One phenylalanine stood out in this site: it sat on a target helix, with a cluster of the starting binder's aliphatic side chains gathered around it. The target was an AimR family lysis-lysogeny pheromone receptor from the Bacillus subtilis group, and the binder was a 64-residue minibinder with a leading loop and two helices. All structures and binding outcomes here came from computational prediction, and none was measured.

Target sequence: MNIGEFGLMKSTLTLLDFSSLPEGFIKDSYKSRVSMLQANISLNENNLIEARKHSNIAIMQSNVNRICFFAHLTIGNTLIFENYEEAMLAYIEAKKYVLNDTHKEMLNGALCFLANVWNKENPWVNYESDDIKYQQLRAFYYIKNNNLDKANELLESLSNRDQDENELGFYFYYKGLISKQKSDFYKSITYFKKSDDKYFIQLTIIELEKLGCDPELLNLI

Starting binder: MRSRFERSFPLSGLYIGRLLLLDLNPALIRSIKAVRENPDLSEEEKAETIRRLSEARKAIDRAV

Backbone model:
Amino acid sequence: MNIGEFGLMKSTLTLLDFSSLPEGFIKDSYKSRVSMLQANISLNENNLIEARKHSNIAIMQSNVNRICFFAHLTIGNTLIFENYEEAMLAYIEAKKYVLNDTHKEMLNGALCFLANVWNKENPWVNYESDDIKYQQLRAFYYIKNNNLDKANELLESLSNRDQDENELGFYFYYKGLISKQKSDFYKSITYFKKSDDKYFIQLTIIELEKLGCDPELLNLI
Amino acid sequence: MRSRFERSFPLSGLYIGRLLLLDLNPALIRSIKAVRENPDLSEEEKAETIRRLSEARKAIDRAV
Repeated sequence: MNIGEFGLMKSTLTLLDFSSLPEGFIKDSYKSRVSMLQANISLNENNLIEARKHSNIAIMQSNVNRICFFAHLTIGNTLIFENYEEAMLAYIEAKKYVLNDTHKEMLNGALCFLANVWNKENPWVNYESDDIKYQQLRAFYYIKNNNLDKANELLESLSNRDQDENELGFYFYYKGLISKQKSDFYKSITYFKKSDDKYFIQLTIIELEKLGCDPELLNLI
Repeated sequence: MRSRFERSFPLSGLYIGRLLLLDLNPALIRSIKAVRENPDLSEEEKAETIRRLSEARKAIDRAV
């Protein structure tokens, strides 16, 4: 049986040891990258307090722009389902440290998703991009605004794309929001489990609970 | 064909972790050089530390 990508990431963390380096800025920079890796492993495991703790430790270890961007982005990601205003403040802080177009796209996607979750005004919808993540975010936007015909059209087009397991978790979650069928939500759970995503799987678990499924039994699927 | 860096949802801890692992490869190369040139380390200490850092580089290559 092969270890999945997340399992490899966790095992790699156990090998990262910079204690032999001289004390100073360079050692601190590497330690901050390890702290950020631990923060995102914690996020994926739904250990949100630990994810924020490690993000703050990383900033204290090395406050360079790349670390501060990822730290504040990660803090924002941990807050998505807890507090709209606090998540927004973290993302605004991350914006100060954007270094390139990849950071801009990551932040735009995060803001778009946050606005969709809370059904807030959403100026971050990308209507032009054919990128899978932007098509999914746009479909979610249409669902939240009860434009189910447009959402279905996008999801139909996505069914022919090469989506990875985590993307398929979201894809079937969105299909389930439209169909209200347990079978779509069970597929979503399956793919979130395959990608070891204990954080976003909760979106789908909540919907299955609304449909009468026992949440403790959902861990057995 | 999509690269691994074009795929994942940007909020995913897996995606962000992948980006962070990639940033560590150049750092590990610099660390190996620093250990090799450190006069305060014995040859045994150098060899063991370089072995651990090289294992970490190999593990990153498998993970990304």

That phenylalanine was the target's F70. Each candidate was built on the reference, meaning the best design so far, and compared with it. All substitutions were in the binder.

## Candidate 1: L11F+I16L

The binder's loop residue L11 sat among target N77, I80, A110, F113 and F200, while I16, on helix 1, touched target N40, F70 and M106. The pair was predicted to impair binding and was dropped. F11 only grazed N77 and F200, and L16 lost M106. The pocket probably suited leucine better than a rigid ring, although neither substitution was tried alone.

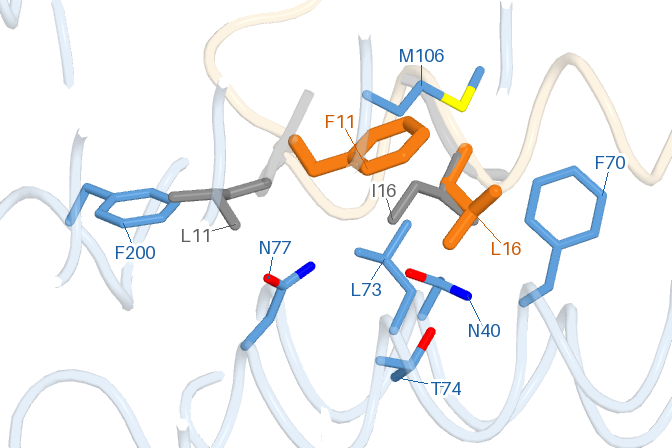
L11F+I16L near target N40, F70, N77, M106 and F200, with old side chains gray, new ones orange and target residues blue. These views use one predicted model apiece and draw its polar contacts as dashes; only those that persist from model to model count as bonds in the text.

## Candidate 2: L20V+T49M

L20, on helix 1, lay against target M36 and F70; T49, on helix 2, had no lasting contact. This combination was predicted to improve binding and became the reference. V20 nestled against target R33, M36 and L37, and M49 brushed target D17, S19 and S20. The shorter valine may have let helix 1 settle differently, but the credit could not be divided.

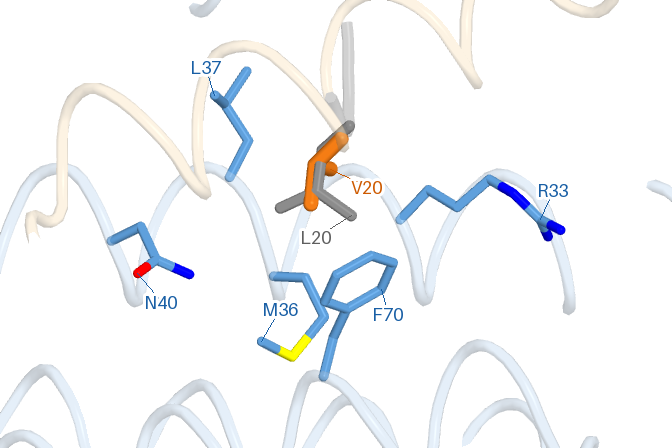
L20V beside target R33, M36, L37, N40 and F70.

## Candidate 3: S31N+E55D

S31, on helix 1, hydrogen-bonded to the backbone of target D17 and touched target F18 and L21. E55, on helix 2, leaned on target L15. Binding was predicted to be severely impaired, so the reference stayed. N31 found no stable partner, D55 hardly reached L15, and binder L24 and A27 lost F18. Asparagine and aspartate both favor helices relatively weakly, which may have added to the damage.

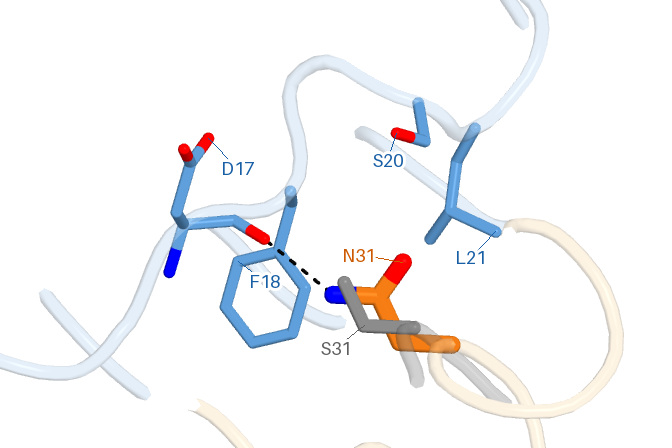
S31N with target D17, F18, S20 and L21.

## Candidate 4: P10Y+A27P

P10, in the loop, rested on target K133, and A27, on helix 1, touched target F18 and Y30. The two were predicted to impair binding and were discarded. Y10 spread across target E105, M106, G109, K133 and Y134 and hydrogen-bonded to D131, yet P27 lost F18 and binder F9 lost target F200. Proline within a helix, or its removal from the loop, may have cost more than the new contacts repaid.

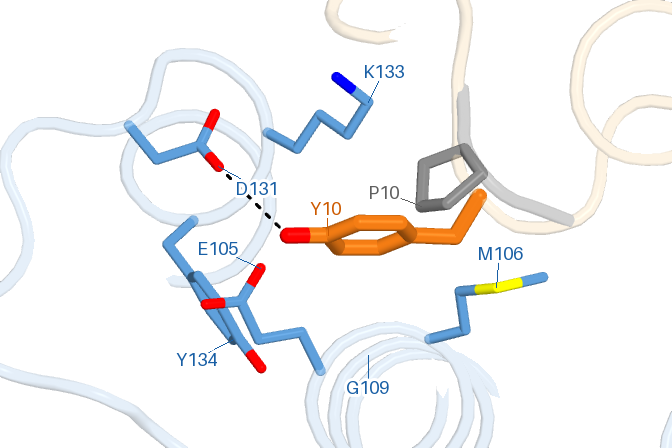
P10Y among target E105, M106, G109, D131, K133 and Y134.

## Candidate 5: S12W

The small loop residue S12 only skimmed target N166, D197 and F200. Tryptophan here was predicted to impair binding severely and was not kept. The binder could no longer be placed with confidence, leaving no contacts to interpret. Most likely the gap was too narrow for an indole ring.

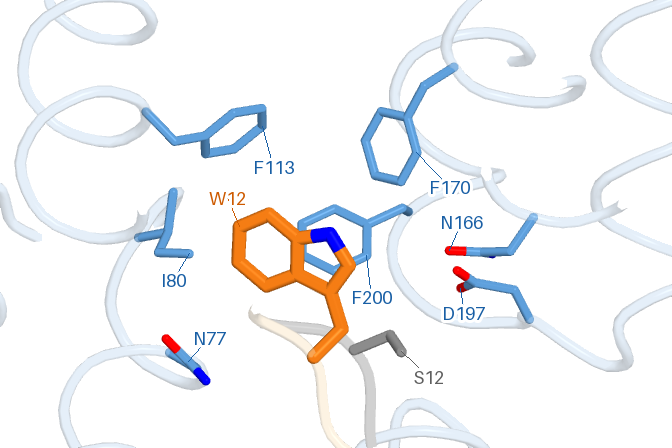
S12W near target N77, F113, N166, F170, D197 and F200.

## Candidate 6: V20A+L24V

On helix 1, V20 touched target R33, M36 and L37, and L24 touched target F18 and R33. Shrinking both was predicted to impair binding greatly, and the reference held. No reliable arrangement of the complex emerged. Trimming side chains on successive turns plausibly removed too much hydrophobic surface, though either substitution could have dominated.

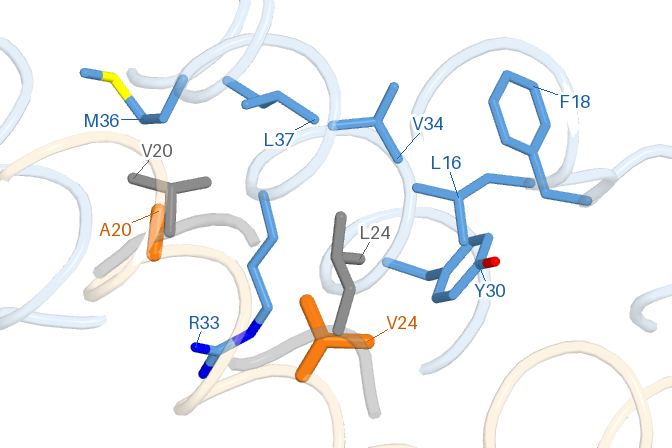
V20A+L24V facing target F18, Y30, R33, M36 and L37.

## Candidate 7: L19Y+D23I

Also on helix 1, L19 covered target F70 and M106, while D23 formed a salt bridge with target R66. The pair was rejected, having been predicted to impair binding heavily. Again the binder's position was uncertain. Isoleucine could not pair with arginine's charge, and tyrosine may have crowded F70, but these explanations remained untested.

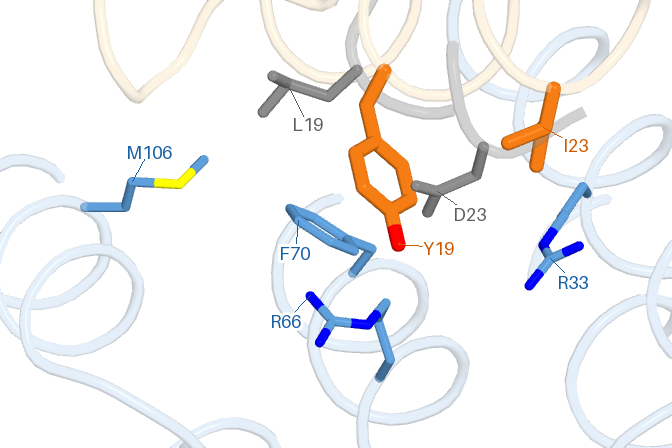
L19Y+D23I beside target R33, R66, F70 and M106.

## Candidate 8: R4F+E55D

R4, in the loop, made a salt bridge with target E5, and helix 2's E55 lay against target L15. These substitutions were predicted to impair binding sharply and were abandoned. Neither F4 nor D55 held a contact, and binder V20 lost target L37. Both candidates carrying E55D fared badly, which cast suspicion on the shorter acid, although the lost salt bridge could also explain this result.

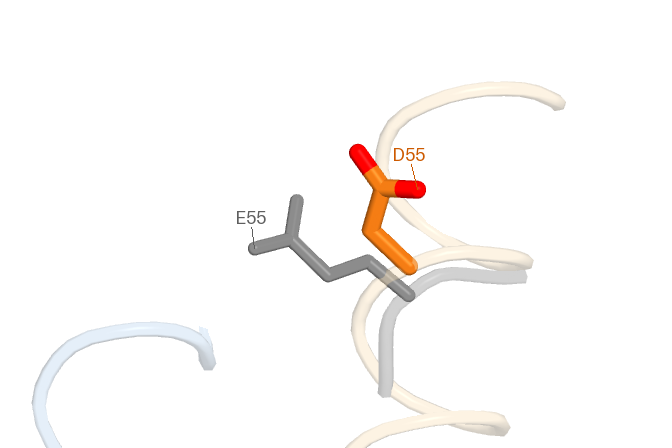
E55D, with the old binder overlaid on the new pose and no target residue close enough to draw.

## Candidate 9: R18L

R18, on helix 1, also formed a salt bridge with target E5. Leucine in its place was predicted to impair binding drastically, so arginine stayed. L18 touched target M1 instead, while binder R2 lost its hydrogen bond to target D162 and binder F9 lost target F200. This single substitution suggested that the charge pair helped position the helix and the loop before it.

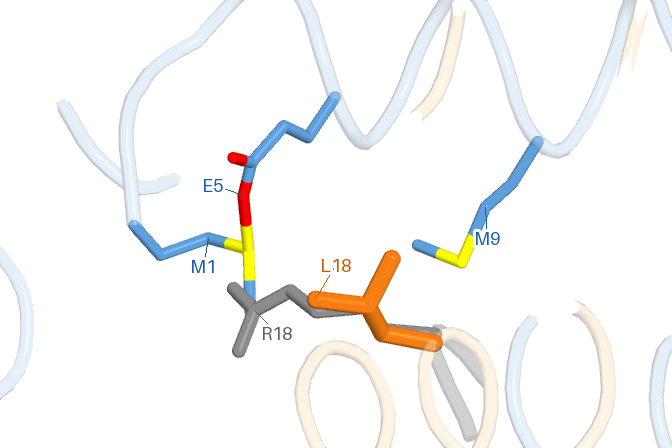
R18L with target M1, E5 and M9.

## Candidate 10: R52V

R52, on helix 2, hydrogen-bonded to the backbone of target T14 and rested on target L15. Valine was predicted to improve binding and was carried forward. V52 met target F18 and L21, while binder L24 and A27 gave up F18 and helix 1 engaged target Y30 more closely. A compact nonpolar side chain apparently suited these hydrophobic loop residues better than a long, charged one.

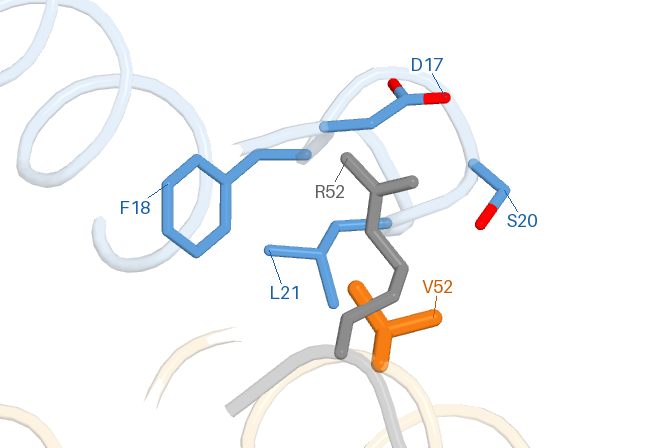
R52V near target D17, F18, S20 and L21, with the old binder overlaid on the new pose.

## Candidate 11: S8G+A59I

S8, in the loop, hydrogen-bonded to target D164, and A59, on helix 2, touched target L15. Together the substitutions were predicted to improve binding, giving a new reference. G8 made a backbone hydrogen bond to target E167, and I59 reached both L15 and L16 of the target. Glycine's flexibility, isoleucine's larger hydrophobic surface or both could have been responsible.

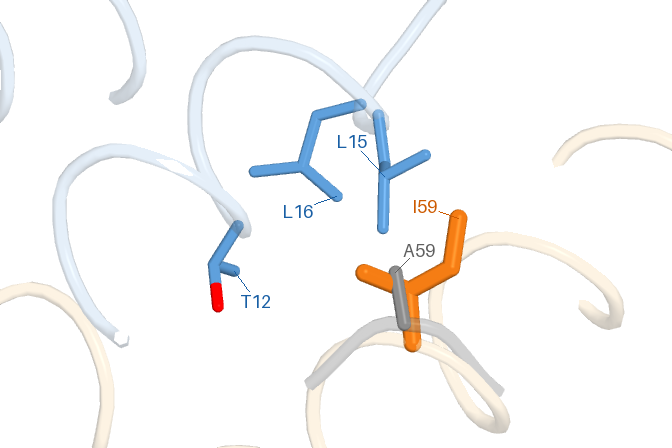
A59I against target T12, L15 and L16.

## Candidate 12: S31D

By now S31, on helix 1, touched target Y30 and hydrogen-bonded to it. Aspartate was predicted to leave binding essentially unchanged and was not adopted. D31 kept both interactions, probably because either small polar side chain could partner the tyrosine. This said little about the earlier S31N, which had accompanied E55D and started from different contacts.

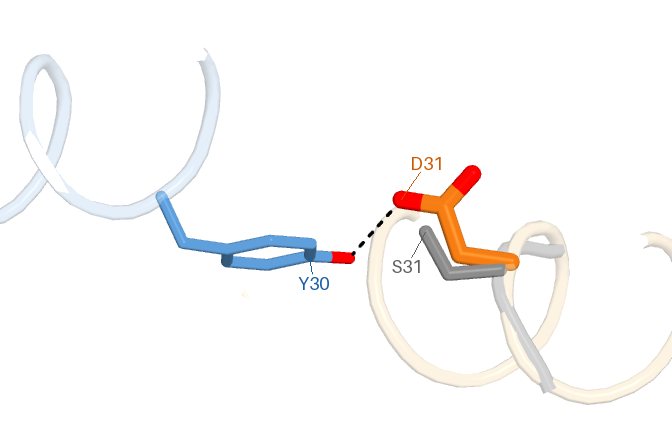
S31D next to target Y30.

## Candidate 13: R18L+L19Q

On helix 1, R18 still paired with target E5, and L19 still covered target F70 and M106. Replacing both was predicted to impair binding, and neither was retained. L18 merely grazed target E5 and M9, whereas Q19 kept leucine's partners. The missing salt bridge was again the likely cause. The penalty was milder than for R18L alone, but the reference had changed, so glutamine could not be credited.

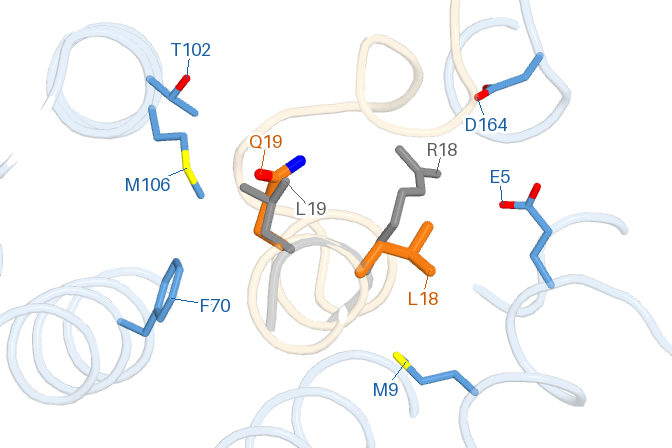
R18L+L19Q near target E5, M9, F70 and M106.

## Candidate 14: I16V+L24M

On helix 1, I16 touched target N40, F70 and L73, and L24 touched target Y30 and R33. Predicted binding hardly moved, and the reference stood. V16 lost F70, while M24 kept its predecessor's partners and added target L16. Either both conservative substitutions were tolerated, or a loss at one offset a gain at the other.

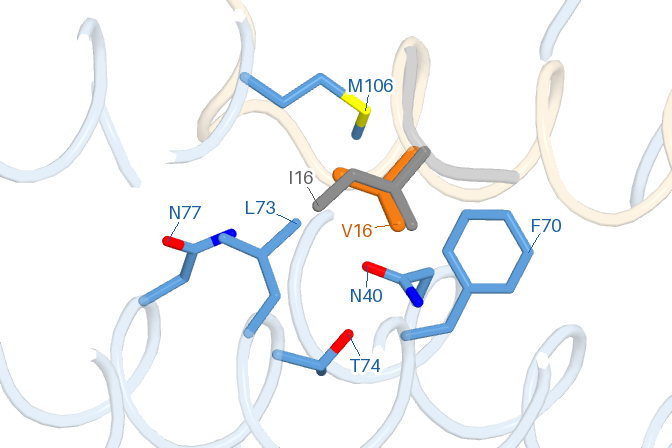
I16V with target N40, F70, L73, T74, N77 and M106.

## Candidate 15: F9E+M49I

F9, in the loop, sat among target F113, L137, F170 and F200, and M49, on helix 2, touched target L21 and P22. The pair was predicted to have little effect on binding and was left out. E9 retained only F170, while I49 kept both partners. The contacts did not explain why losing so much aromatic packing was tolerated.

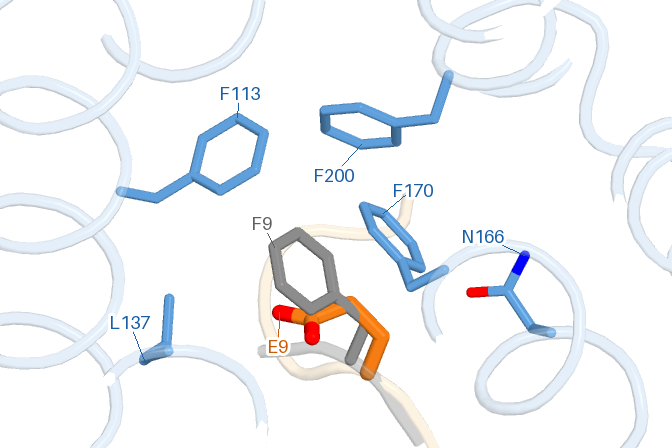
F9E among target F113, L137, N166, F170 and F200.

## What the target favored

The best design was candidate 11, carrying S8G+L20V+T49M+R52V+A59I. It had a confidently modelled interface and was predicted to bind far better than the start.

Final binder: MRSRFERGFPLSGLYIGRLVLLDLNPALIRSIKAVRENPDLSEEEKAEMIRVLSEARKIIDRAV

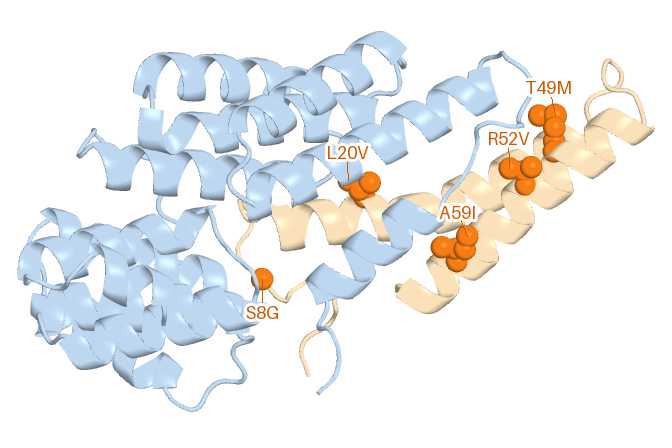
The final complex, with the target pale blue, the binder pale orange and side chains that differ from the start shown as orange spheres.

The predictions favored a mostly aliphatic face on helix 1: binder I16, L19 and V20 around target F70, and L24 against target Y30 and R33. Charged partners flanked it. Binder R18 opposite target E5 had the clearest support, while D23 opposite target R66 was changed only alongside L19.

On helix 2, they favored nonpolar side chains facing target L15, L16, F18 and L21. V52 helped on its own, whereas M49 and I59 arrived in pairs. In the binder's loop, they favored leucine at 11 for the pocket by target F113 and F200, and a small residue at 12. Position 31 accepted serine or aspartate, and F9 seemed less necessary than its contacts implied.

The clearest things to avoid were tryptophan at 12 and leucine in place of R18. On evidence from pairs only, the predictions also disfavored shrinking 20 and 24 together, phenylalanine at 11, proline at 27 and aspartate at 55.